Interviewer: How does a nanobody grip a site where hydrophobic side chains lie among charged groups and exposed backbone? That is the problem posed by the thiamine biosynthesis protein ThiS from Bacillota.

The target sequence is: MKEVNIKLCIPFKSEYTNKNIKFEVESSEEFEKKLIEFFFHNNLKEMIDSKTGFIKNIFAYVCNEKVYHNIKEIKLNNKNDLTIFAYILGG

The starting nanobody is: QVQLVESGGGLVQPGGSLRLSCAASRSISSFLAIGWYRQAPGKERESVASHAVGRPPEYADSVKGRFTISRDNAKNTVYLQMNSLKPEDTAVYYCTTFSFTDLEWSWGQGTQVTVSS

Designer: It has to cover the greasy patches while satisfying the polar groups. Every structure and binding change here is a computational prediction, not an observation. Numbering runs sequentially along each chain, not by an antibody scheme.

Interviewer: What does Glu58 to His do in the binder's CDR2?

Designer: Glu58 only grazes the target's Leu89. Predicted binding is improved, making this the best design so far. The histidine rests against target Ile88, a neighbour that probably suits a ring better than a carboxylate.

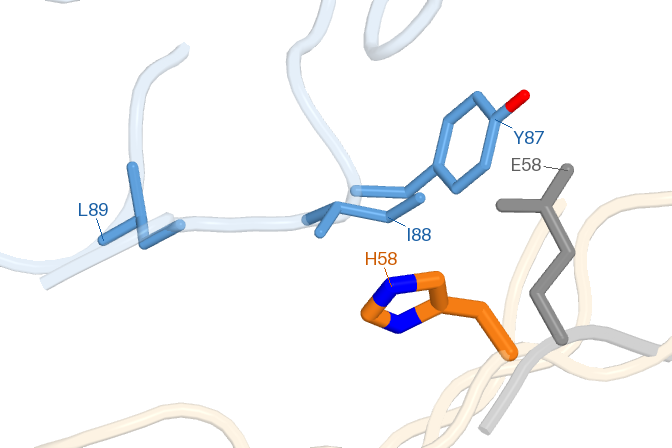
Glu58 to His near target Tyr87, Ile88 and Leu89, with the old side chain gray, the new one orange and target residues blue. Here and below, any dashes link polar atoms that lie close in one sampled model; the text counts only contacts that most of the models share.

Interviewer: And Ala33 to Thr with Phe100 to Val?

Designer: Ala33 brushes target Phe85 and Tyr87, while Phe100 lies against Val62 and Glu65. The pair is expected to hurt badly and is dropped. No reliable binding arrangement emerges, and neither mutation can be blamed individually.

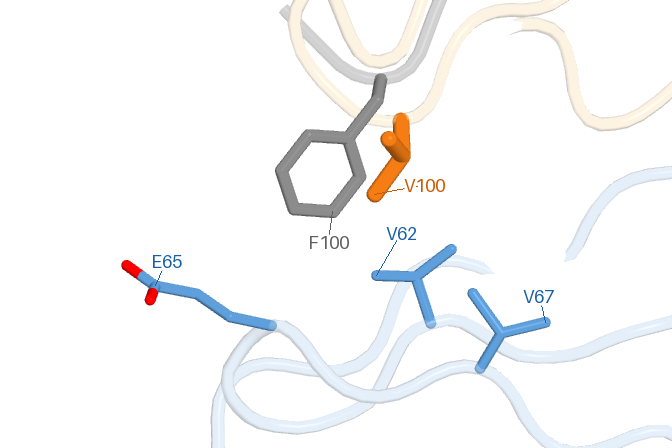
Phe100 to Val, with target Val62, Glu65 and Val67.

Interviewer: What about Leu103 to Tyr, in CDR3?

Designer: Leu103 touches target Val62 and Thr83, and its backbone hydrogen-bonds to Lys7. Predicted binding is sharply reduced, so leucine stays. The complex becomes uncertain, perhaps because the ring is too bulky here.

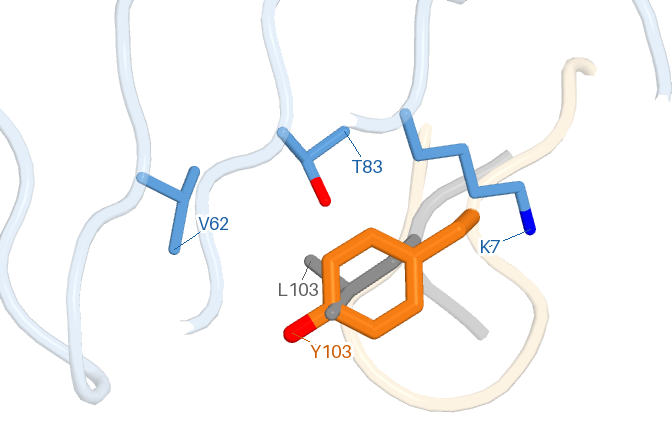
Leu103 to Tyr, with target Lys7, Val62 and Thr83.

Interviewer: How does Ala52 to Ser fare?

Designer: Ala52 sits against target Tyr87. This candidate is expected to be a weaker binder and is set aside. Serine keeps that contact, and binder Arg55 gains a hydrogen bond to the backbone of target Phe59, but a hydroxyl may be poorly suited to these aromatic surroundings.

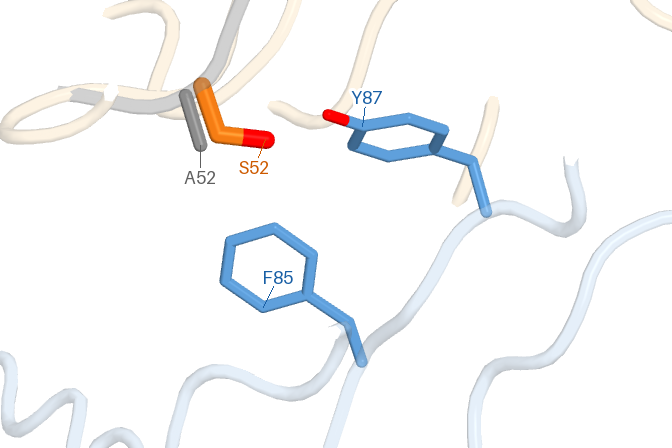
Ala52 to Ser, with target Phe85 and Tyr87.

Interviewer: Suppose Gly54 to Asp comes with Leu103 to Ile?

Designer: Gly54 skims target His69, and Leu103 meets Lys7, Val62 and Thr83. Together they are predicted to be very damaging, and neither is kept. With no trustworthy model of the complex, the cause could be either the lost glycine flexibility or isoleucine's different branching.

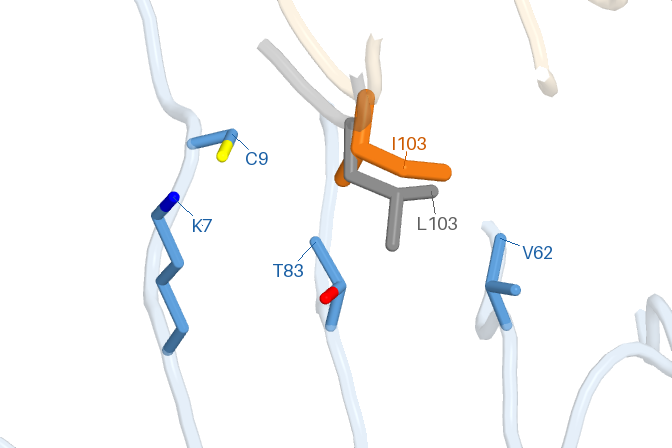
Leu103 to Ile, with target Lys7, Cys9, Val62 and Thr83.

Interviewer: And Leu103 to Phe alone?

Designer: It replaces the same leucine beside target Val62 and Thr83. Predicted binding is greatly reduced, and the candidate is discarded. Again no dependable complex forms, suggesting that tyrosine's trouble is its ring more than its hydroxyl.

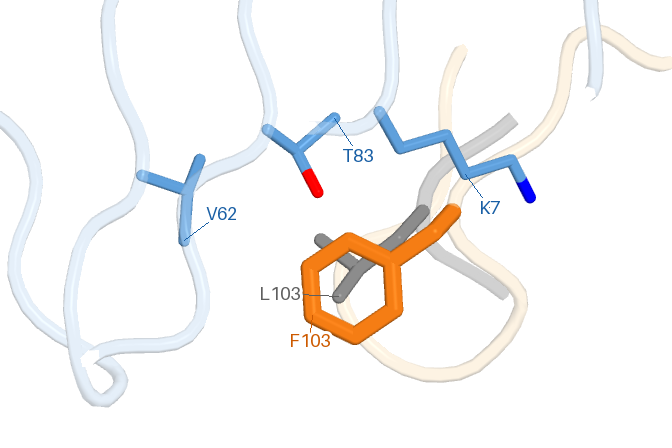
Leu103 to Phe, with target Lys7, Val62 and Thr83.

Interviewer: What happens with Phe100 to Arg?

Designer: Phe100 leans on target Val62 and Glu65. The mutation is predicted to be advantageous and joins His58 in the best design so far. Arginine hydrogen-bonds to the backbone of Glu65. Its positive charge may also suit that acidic neighbour, though no salt bridge is modelled.

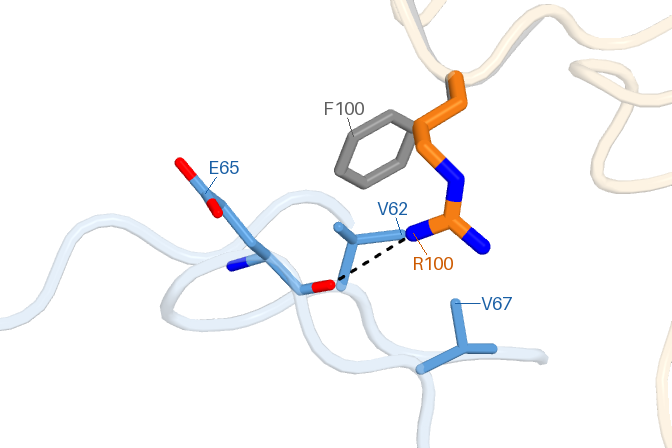
Phe100 to Arg, with target Val62, Glu65 and Val67.

Interviewer: What of Ile34 to Val, in CDR1?

Designer: Ile34 has no lasting contact with the target. Predicted binding is essentially unchanged, so isoleucine remains. Valine makes no steady contact either, and a new hydrogen bond from binder Ser47 to the backbone of target Leu89 brings no evident benefit.

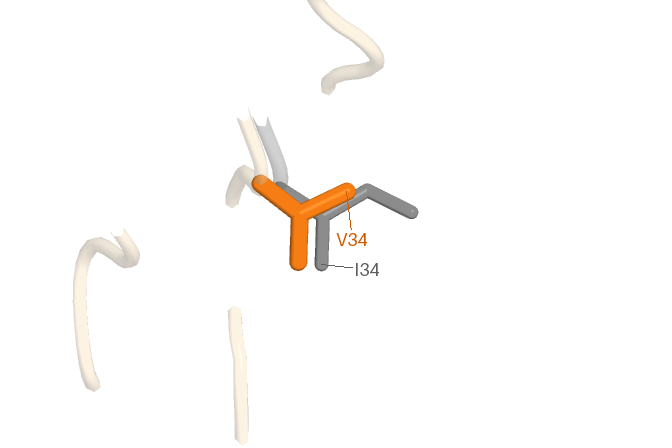
Ile34 to Val, with no target residue close enough to draw.

Interviewer: How about Leu103 to Tyr plus Trp105 to Met?

Designer: Leu103 contacts target Lys7, Val62 and Thr83, while Trp105 covers Cys9, Pro11 and Tyr87. This is expected to be a far weaker binder and goes no further. Its placement is unresolved. Tyr103 does similar harm alone, so methionine's effect is unknown.

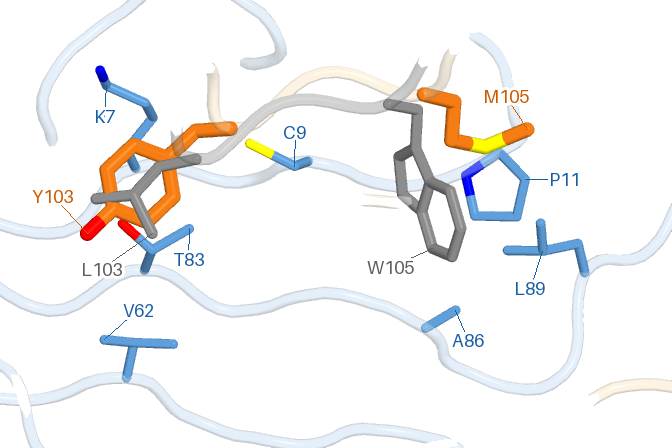
Leu103 to Tyr and Trp105 to Met, with target Lys7, Cys9, Pro11, Val62, Thr83, Ala86 and Leu89.

Interviewer: And His58 to Tyr?

Designer: His58 lies on target Ile88. The swap is predicted to be tolerated, without clear gain, so histidine stays. Tyrosine makes the same contact, suggesting that either ring serves.

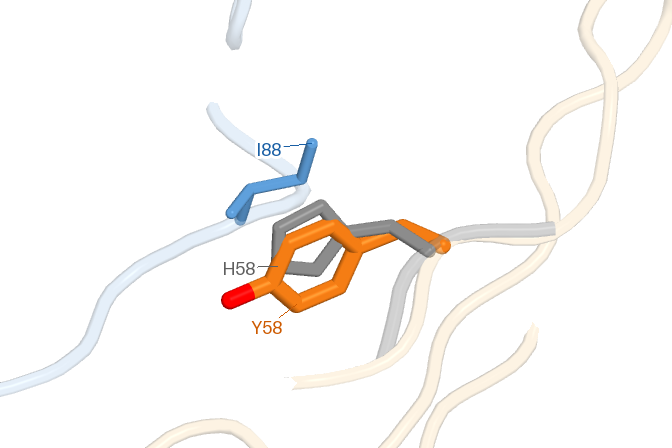
His58 to Tyr, with target Ile88.

Interviewer: What does Ile28 to Val do?

Designer: Ile28, in CDR1, makes no persistent target contact. The mutation is expected to help and is carried into the best design so far. Valine also stays clear of the target, so contacts don't explain the gain.

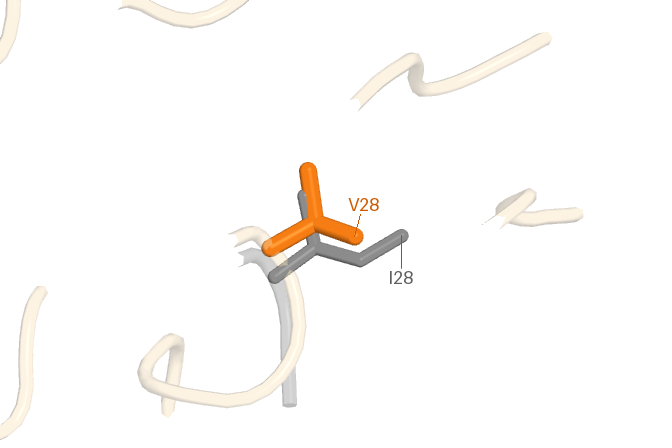
Ile28 to Val, with no target residue close enough to draw.

Interviewer: And Ala33 to Pro?

Designer: Ala33 now nestles against target Phe85. Proline is predicted to be severely damaging and is rejected. The nanobody has no convincing placement, possibly because proline restricts the backbone and removes its amide hydrogen.

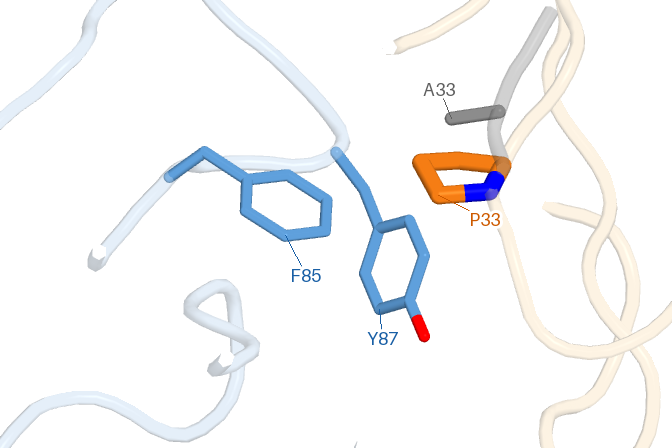
Ala33 to Pro, with target Phe85 and Tyr87.

Interviewer: What about Asp102 to Ile with Leu103 to Phe?

Designer: Asp102 only grazes target Lys7, while Leu103 bonds to it through the backbone and touches Thr83. Predicted binding is much reduced, so both are left behind. The complex is again uncertain, and Phe103 alone could account for that.

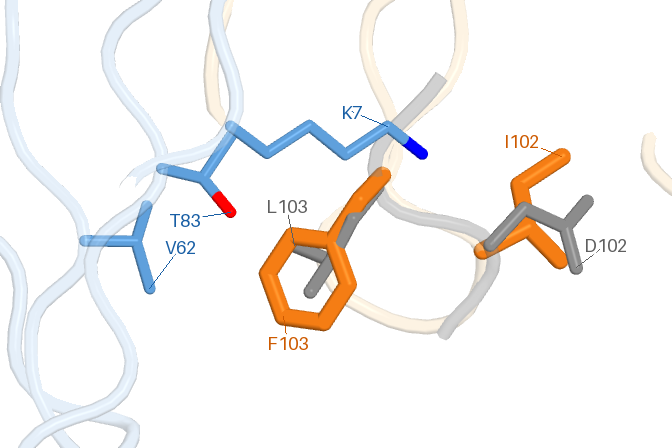
Leu103 to Phe and Asp102 to Ile, with target Lys7, Val62 and Thr83.

Interviewer: How do Ser50 to Tyr and Ala52 to Leu fare together?

Designer: Ser50 hydrogen-bonds to the backbone of target Tyr87, and Ala52 touches that same residue. The combination is expected to hurt and is not adopted. Tyr50 meets target Tyr87 and Leu89, and Leu52 reaches Phe85, but the hydrogen bond disappears. Binder Ala33 also loses Phe85, and His58 loses Ile88. The combined bulk may shift the interface.

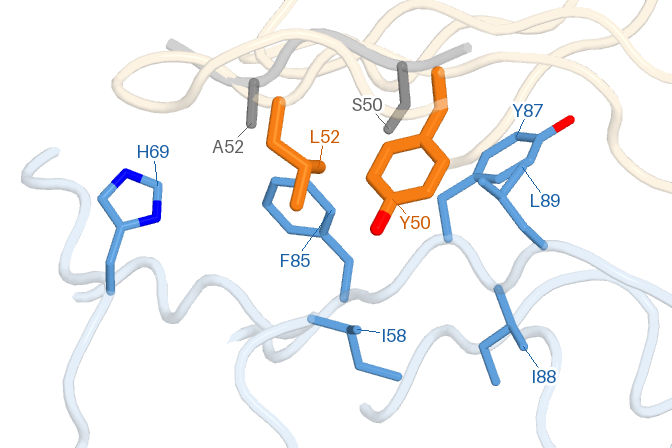
Ser50 to Tyr and Ala52 to Leu, with target Ile58, His69, Phe85, Tyr87, Ile88 and Leu89.

Interviewer: And Ala52 to Val with Trp105 to Phe?

Designer: Ala52 touches target Tyr87. Trp105 spans Cys9, Pro11, Phe85 and Tyr87, and hydrogen-bonds to the Cys9 backbone. This candidate is expected to be a stronger binder and becomes the best design so far.

Val52 adds contacts with target His69 and Phe85, while Phe105 gives up Tyr87 and the hydrogen bond. Binder Leu32 gains target Val62, and Tyr37 bonds to the backbone of target Leu89, although Ser47 no longer nestles against that leucine. Growing one side chain while shrinking another may improve the fit, but their contributions can't be separated.

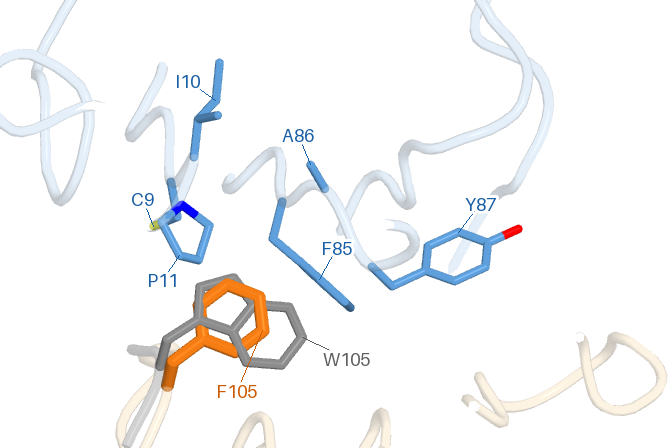
Trp105 to Phe, with target Cys9, Ile10, Pro11, Phe85, Ala86 and Tyr87.

Interviewer: What about His58 to Glu in this setting?

Designer: His58 still rests on target Ile88. Predicted binding is reduced, so histidine is retained. Glutamate contacts target Leu89 instead, as does binder Ser47, but Tyr37 loses its hold on Leu89, and both lose their hydrogen bonds to its backbone. This supports the idea that a ring against Ile88 matters.

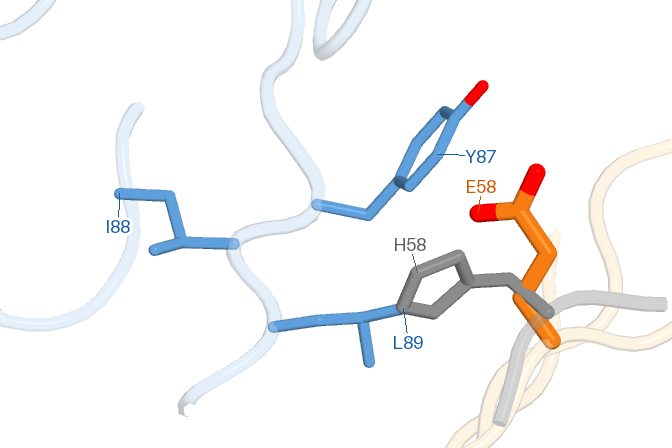
His58 to Glu, with target Tyr87, Ile88 and Leu89.

Interviewer: Which design comes out best overall?

Designer: The one carrying Val28, Val52, His58, Arg100 and Phe105. Its predicted binding is greatly improved over the start, and its interface is modelled with confidence.

Its sequence is: QVQLVESGGGLVQPGGSLRLSCAASRSVSSFLAIGWYRQAPGKERESVASHVVGRPPHYADSVKGRFTISRDNAKNTVYLQMNSLKPEDTAVYYCTTFSRTDLEFSWGQGTQVTVSS

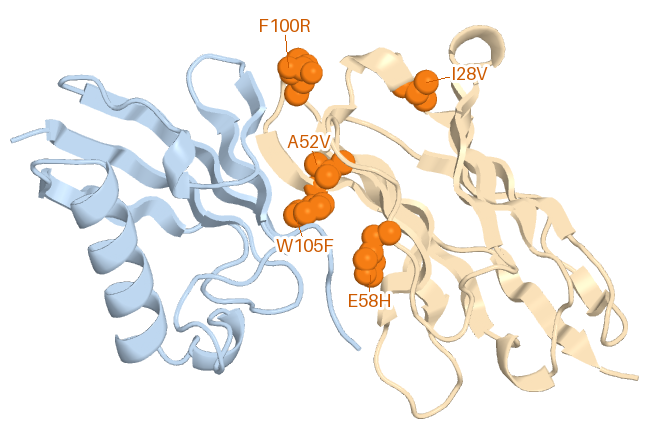
The final complex, with the target pale blue, the binder pale orange and side chains that differ from the start as orange spheres.

Interviewer: So what does this target want from a binder?

Designer: The predictions favor hydrophobic cover for target Phe85, supplied by binder Leu32, Ala33, Val52, Phe98 and Phe105, with Val52 and Phe105 supported only as a pair. Framework Tyr37, Arg45 and Trp107 cover target Phe12. Binder position 58 prefers a ring against target Ile88, and 103 prefers leucine beside target Thr83.

Around that core, the favored design hydrogen-bonds to the target's backbone: Arg100 to Glu65, Ser50 to Tyr87, and Tyr37 and Ser47 to Leu89. The backbones of binder Val53 and Leu103 bond to target His69 and Lys7, respectively.

On the binder, the predictions argue against aromatics at 103, proline at 33, serine at 52, glutamate at 58, and bulky residues at 50 and 52 together.